Target, the flagellar export protein FliJ from Rhodobacterales: MTRKKDLARLASLSGLILDQKLAVLQSLAAEREASLQRLRDLAQNNPGKYETPQDAQVALRYNRWADARRADINITLARQTAEWLDARAEAKHAFGRAEVLRQLQGKEAK

Starting binder, a nanobody (VHH) of 114 residues: DVQLQESGGGLVQAGGSLRLSCAASGSTSSILLMGWWRQAPGKEREFVARITRDGAARLADSVKGRFTISIDSAENTLALQMNRLKPEDTAVYYCFAWNDRQYWGQGTQVTVSS

The site is a helical surface formed by target residues between Gly15 and Ala30 and between Trp84 and Arg102, mixing hydrophobic, polar and charged side chains. All structures here are modeled, and every effect on binding is a prediction rather than a measurement.

Numbering runs sequentially along each chain, without an antibody scheme. Each candidate mutates the working design, the best binder so far, and is compared with it. At first this is the starting nanobody, which has no reliable pose on the target.

## Candidate 1: positions 98 and 102

What do Trp98→Gly and Gln102→Trp do together in CDR3?

Result: The candidate ranks worse. One large aromatic ring leaves the loop and another arrives, but neither design docks convincingly, so contacts cannot separate the two effects.

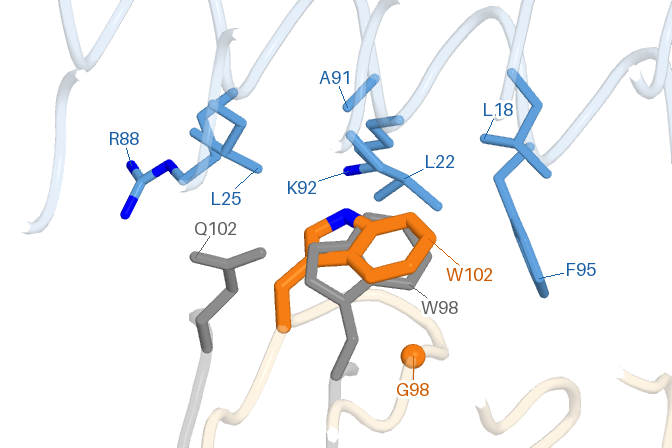
Trp98→Gly and Gln102→Trp near target Leu22, Leu25 and Phe95, with old side chains gray, new ones orange and target residues blue. In every panel, a dashed line is a polar contact in that particular model; a bond that most other predictions lack is treated as absent in the text.

## Candidate 2: position 50

How does Arg50→Leu in CDR2 fare?

Result: This is a poorer predicted binder. A positive charge gives way to a hydrocarbon side chain, and the pose remains too uncertain to show why that hurts.

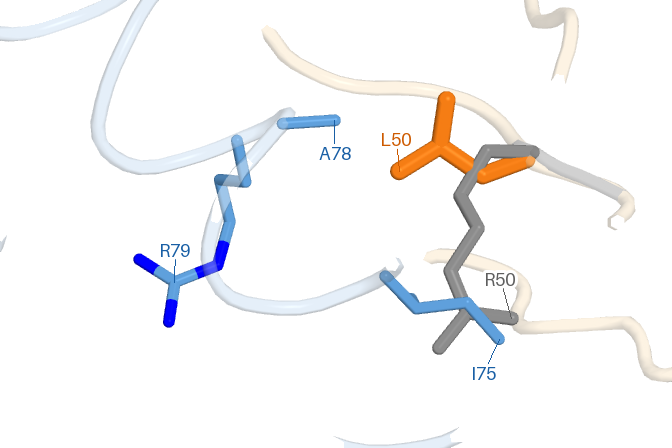
Arg50→Leu with target Ile75, Ala78 and Arg79, the old binder laid onto the new pose.

## Candidate 3: positions 32 and 56

What follows from Leu32→Phe in CDR1 with Ala56→Ser in CDR2?

Result: The pair ranks worse. The added ring and hydroxyl leave the binder without a dependable placement, and neither can be blamed individually.

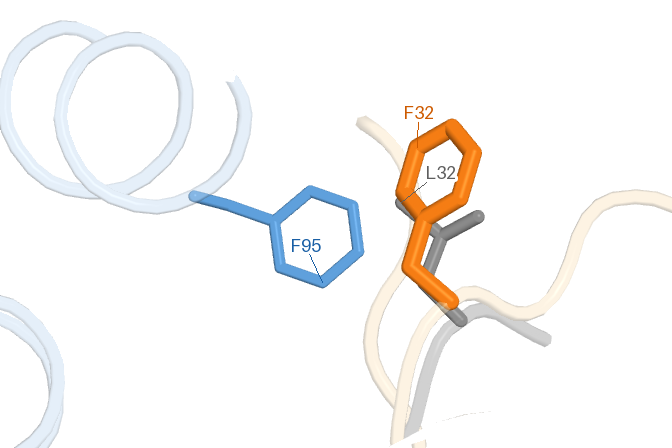
Leu32→Phe beside target Phe95.

## Candidate 4: position 50

How does Arg50→Ile in CDR2 compare?

Result: Isoleucine also ranks worse, with the pose still unresolved. Both hydrophobic replacements fall short, which suggests that arginine's charge or reach is useful.

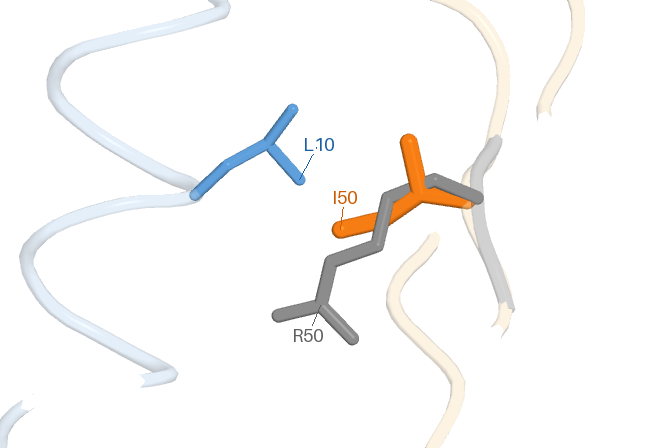
Arg50→Ile with target Leu10, the old binder laid onto the new pose.

## Candidate 5: position 101

What does Arg101→Met do in CDR3?

Result: It gives a better predicted binder and becomes the working design. A credible pose emerges, with Met101 resting against target Trp84. Flexible, uncharged methionine suits an aromatic surface, and removing the arginine may also relieve repulsion from target Arg88.

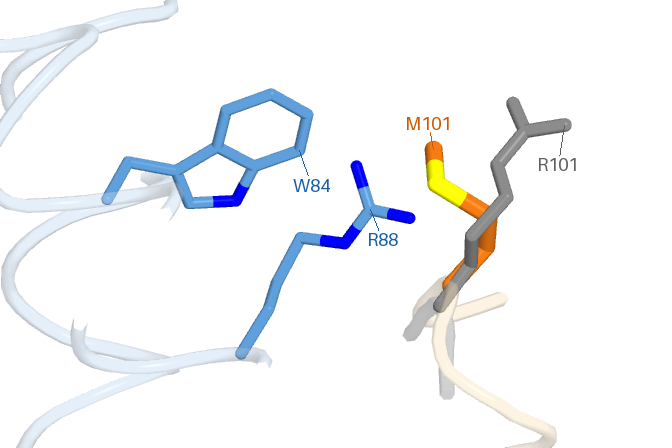
Arg101→Met beside target Trp84 and Arg88.

## Candidate 6: position 100

What is the effect of Asp100→Arg in CDR3?

Result: The candidate ranks worse. Asp100 forms a salt bridge and a backbone hydrogen bond with target Arg88, whereas the variant has no settled pose. Reversing the charge probably turns attraction into repulsion.

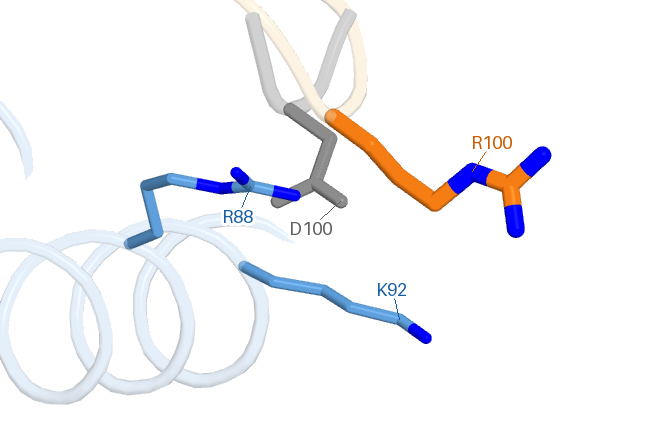
Asp100→Arg near target Arg88 and Lys92.

## Candidate 7: position 98

How does the design respond to Trp98→Met in CDR3?

Result: It becomes a far poorer predicted binder. Trp98 lies against target Leu22, Ala91, Lys92 and Phe95, and without it the pose is uncertain. Methionine is hydrophobic but probably too slender to cover this broad patch.

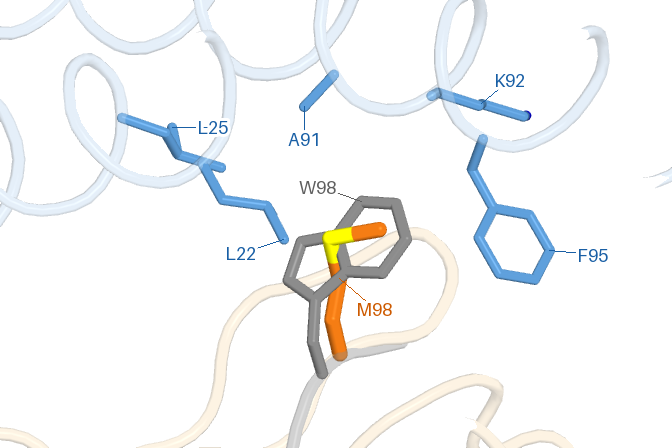
Trp98→Met among target Leu22, Ala91, Lys92 and Phe95.

## Candidate 8: position 33

What happens with Leu33→Gln in CDR1?

Result: This candidate ranks far worse. Leu33 nestles against target Leu22 and Phe95, but the glutamine variant cannot be placed reliably. A polar amide would likely give up water there without finding hydrogen-bond partners.

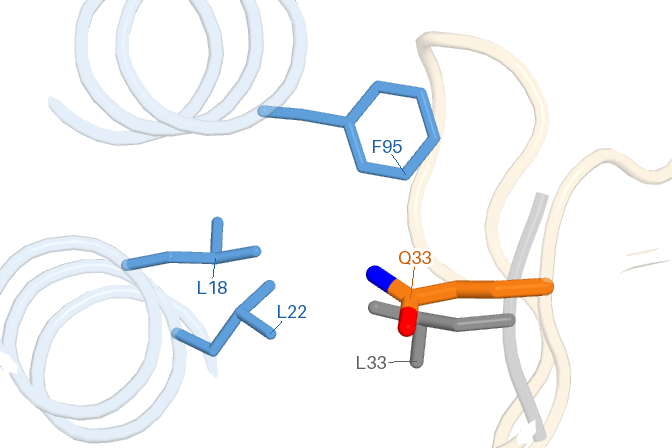
Leu33→Gln near target Leu18, Leu22 and Phe95.

## Candidate 9: position 58

How does Arg58→Leu in CDR2 fare?

Result: Leucine makes a far poorer predicted binder. Arg58 leans on target Leu16 and Asp19 and forms a salt bridge with the latter. The variant has no dependable pose, though this comparison cannot distinguish lost charge from awkward shape.

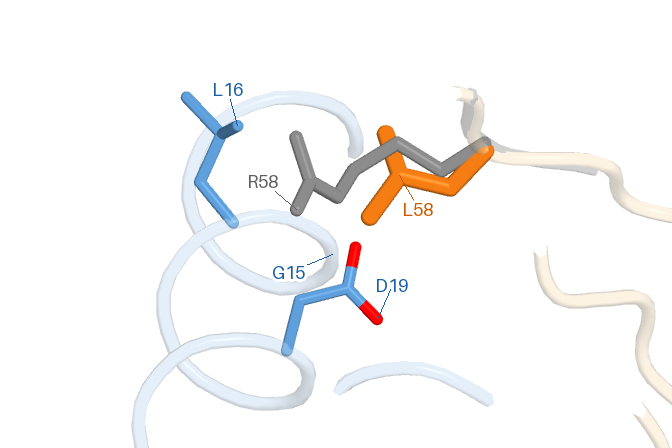
Arg58→Leu near target Gly15, Leu16 and Asp19, the variant laid onto the earlier pose.

## Candidate 10: position 102

What does Gln102→Pro do in CDR3?

Result: The design ranks worse. Gln102 lies along target Leu25 and Gln26, and with proline the docking becomes doubtful. Proline has little reach and restricts the backbone, either of which could disturb this contact.

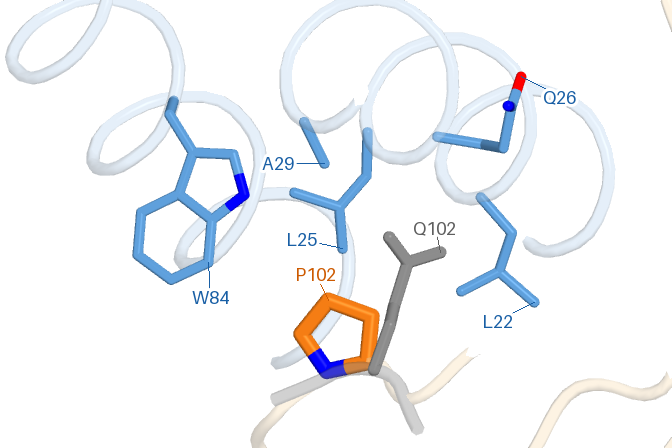
Gln102→Pro near target Leu22, Leu25 and Gln26.

## Candidate 11: position 98

What is the effect of Trp98→Phe in CDR3?

Result: Phenylalanine gives a poorer predicted binder, though the drop is smaller than with methionine. The pose that sets Trp98 against target Leu22, Ala91, Lys92 and Phe95 is no longer secure. A single ring seems to replace only part of what tryptophan's larger face provides.

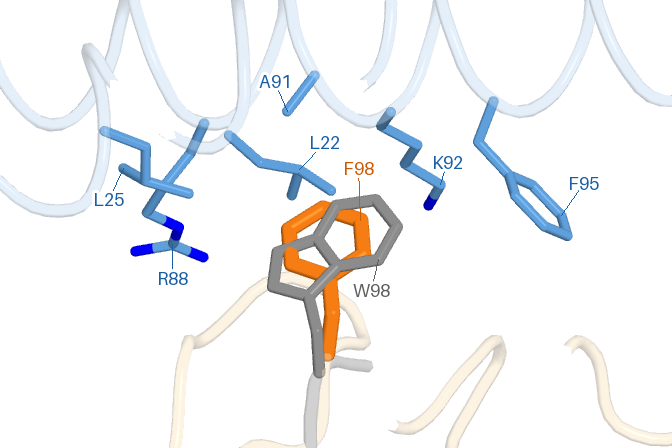
Trp98→Phe among target Leu22, Ala91, Lys92 and Phe95.

## Candidate 12: position 33

How does Leu33→Tyr in CDR1 compare?

Result: It ranks worse, though less severely than glutamine. Leucine's fit against target Leu22 and Phe95 gives way to an uncertain pose. Tyrosine keeps some hydrophobic surface but may be too bulky here.

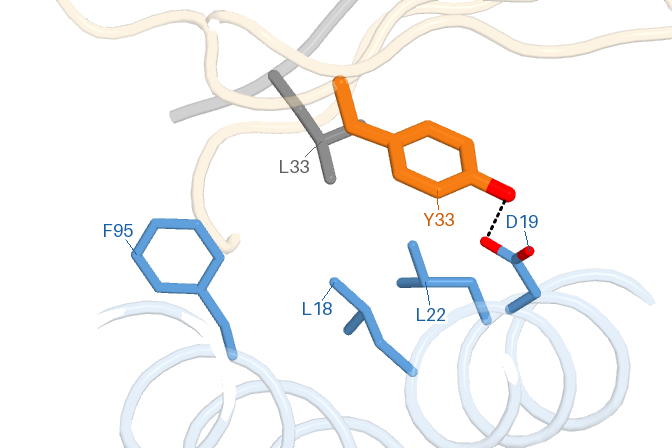
Leu33→Tyr near target Leu18, Asp19, Leu22 and Phe95.

## Candidate 13: position 58

What follows from Arg58→Ala in CDR2?

Result: This is a far better predicted binder, and Ala58 joins Met101 in the working design. Alanine only grazes target Asp19, giving up the salt bridge and the packing against Leu16, so the contacts do not explain the gain. The bridge is evidently dispensable, which hints that leucine's trouble is its shape.

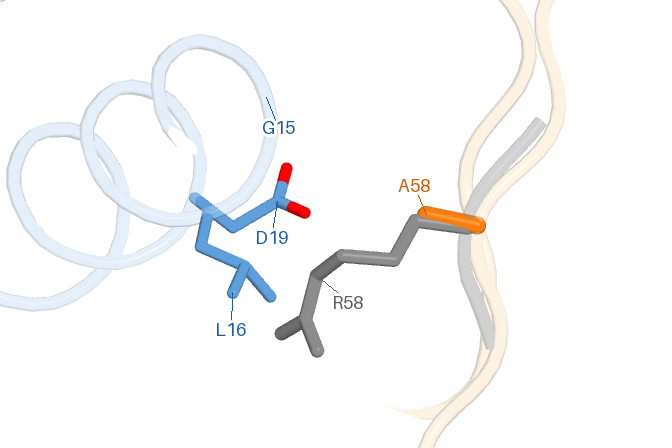
Arg58→Ala near target Gly15, Leu16 and Asp19.

## Candidate 14: positions 101 and 102

What do Met101→Ile and Gln102→Tyr do together in CDR3?

Result: The pair ranks better, and both are carried forward. Ile101 covers target Trp84 and Arg88, as Met101 does by this stage. Whereas Gln102 now contacts just target Leu25, Tyr102 lies against Leu25 and Gln26 and hydrogen-bonds to the backbone of Leu22. Binder Trp98 also reaches target Leu25. Wider coverage of the helix may account for the gain, but neither mutation is tested alone.

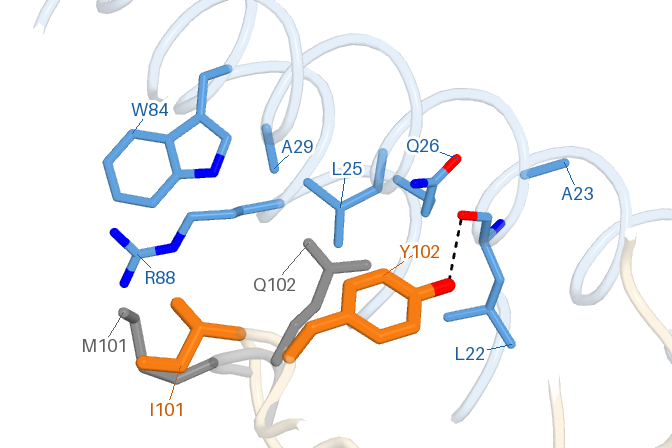
Met101→Ile and Gln102→Tyr with target Leu22, Leu25, Gln26, Trp84 and Arg88.

## Candidate 15: positions 58, 96 and 102

What comes of Ala58→Arg in CDR2 with Phe96→Tyr and Tyr102→Met in CDR3?

Result: The combination is a better predicted binder and becomes the working design. Arg58 regains its contact with target Leu16 and its salt bridge with Asp19. Tyr96 brushes target Asp19, where Phe96 has no consistent contact. Met102 gives up tyrosine's hydrogen bond but packs against target Leu22, Leu25 and Gln26.

Elsewhere, binder Trp98 loses target Leu25, while framework Arg45 settles against target Gln26 and hydrogen-bonds to it and to the Ala23 backbone. No single mutation can take the credit, and the best residue at position 58 may depend on its surroundings.

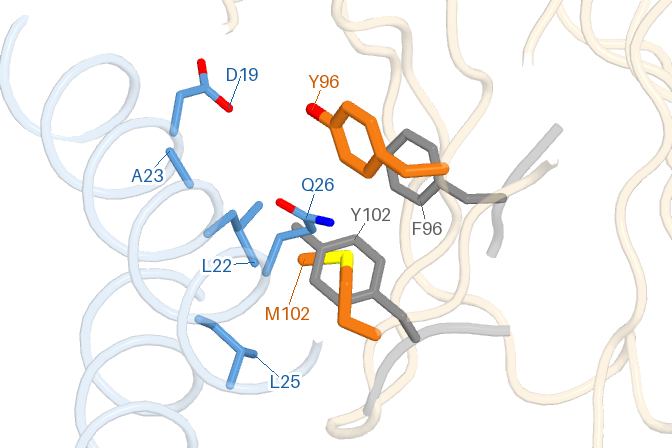
Phe96→Tyr and Tyr102→Met with target Asp19, Leu22, Ala23, Leu25 and Gln26.

## Candidate 16: positions 33 and 98

How does the design respond to Leu33→Gln in CDR1 with Trp98→Asp in CDR3?

Result: It ranks far worse and no longer docks reliably. Leu33 and Trp98 share target Leu22 and Phe95, with Trp98 extending to Ala91 and Lys92. Polar replacements probably suit this largely hydrophobic patch badly, although the aspartate's own effect is not isolated.

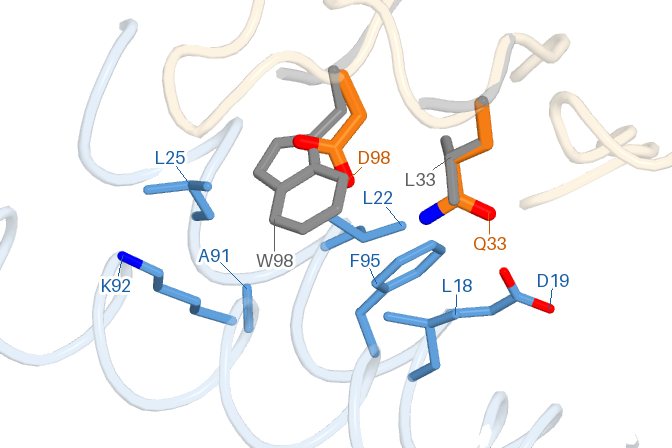
Leu33→Gln and Trp98→Asp near target Leu22, Lys92 and Phe95, the variant laid onto the earlier pose.

## Candidate 17: position 33

What does Leu33→Lys do in CDR1?

Result: Lysine yields a far poorer predicted binder. Leucine's packing against target Leu22 and Phe95 is replaced by an unresolved pose. Burying a charge between hydrophobic side chains is likely costly, in keeping with the glutamine result.

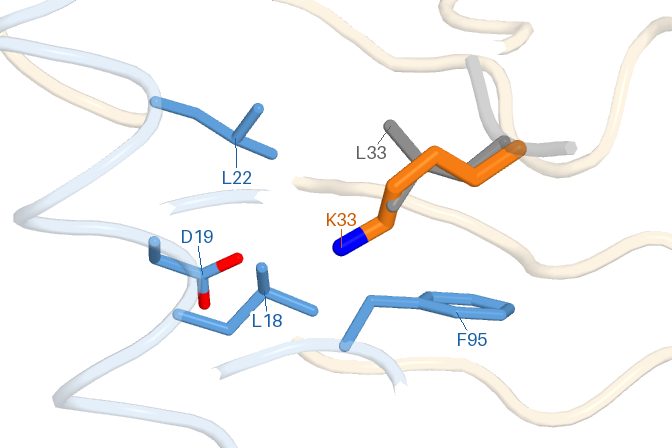
Leu33→Lys near target Leu18, Asp19, Leu22 and Phe95.

## The final design

Candidate 15 is the best overall. It ranks far better than the starting nanobody and has a confidently predicted interface. Its net mutations are Phe96→Tyr, Arg101→Ile and Gln102→Met, with position 58 back at arginine.

Final sequence: DVQLQESGGGLVQAGGSLRLSCAASGSTSSILLMGWWRQAPGKEREFVARITRDGAARLADSVKGRFTISIDSAENTLALQMNRLKPEDTAVYYCYAWNDIMYWGQGTQVTVSS

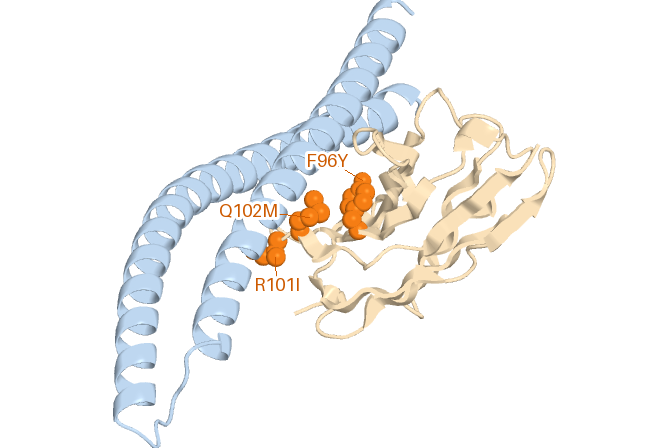
The final complex, with the target pale blue, the binder pale orange and side chains that differ from the start as orange spheres.

## What the target wants

The predictions favor a close hydrophobic fit over target Leu22 and Phe95, carried by binder Leu33 and Trp98, with Leu32 alongside. Leucine at 33 and tryptophan at 98 outrank every replacement tried. Nearby, the models prefer an uncharged, hydrophobic side chain at binder position 101, against target Trp84 and Arg88. At 102, methionine and tyrosine both lie along target Leu25 and Gln26 in improved designs, though neither is tested alone.

Complementary charges surround this center. Binder Asp100 pairs with target Arg88, binder Arg50 and Arg58 with target Asp19, and binder Asp54 with target Arg102, despite the like charge of nearby target Glu99. Position 58 also accepts alanine. The framework adds contacts that no mutation tests: Trp37, Arg45 and Trp104 gather around target Gln26, and Phe47 rests on target Asp19.

The predictions argue against polar, charged or bulkier residues at binder position 33, smaller ones at 98, arginine at 100 or 101, proline at 102, leucine at 58, and leucine or isoleucine at 50.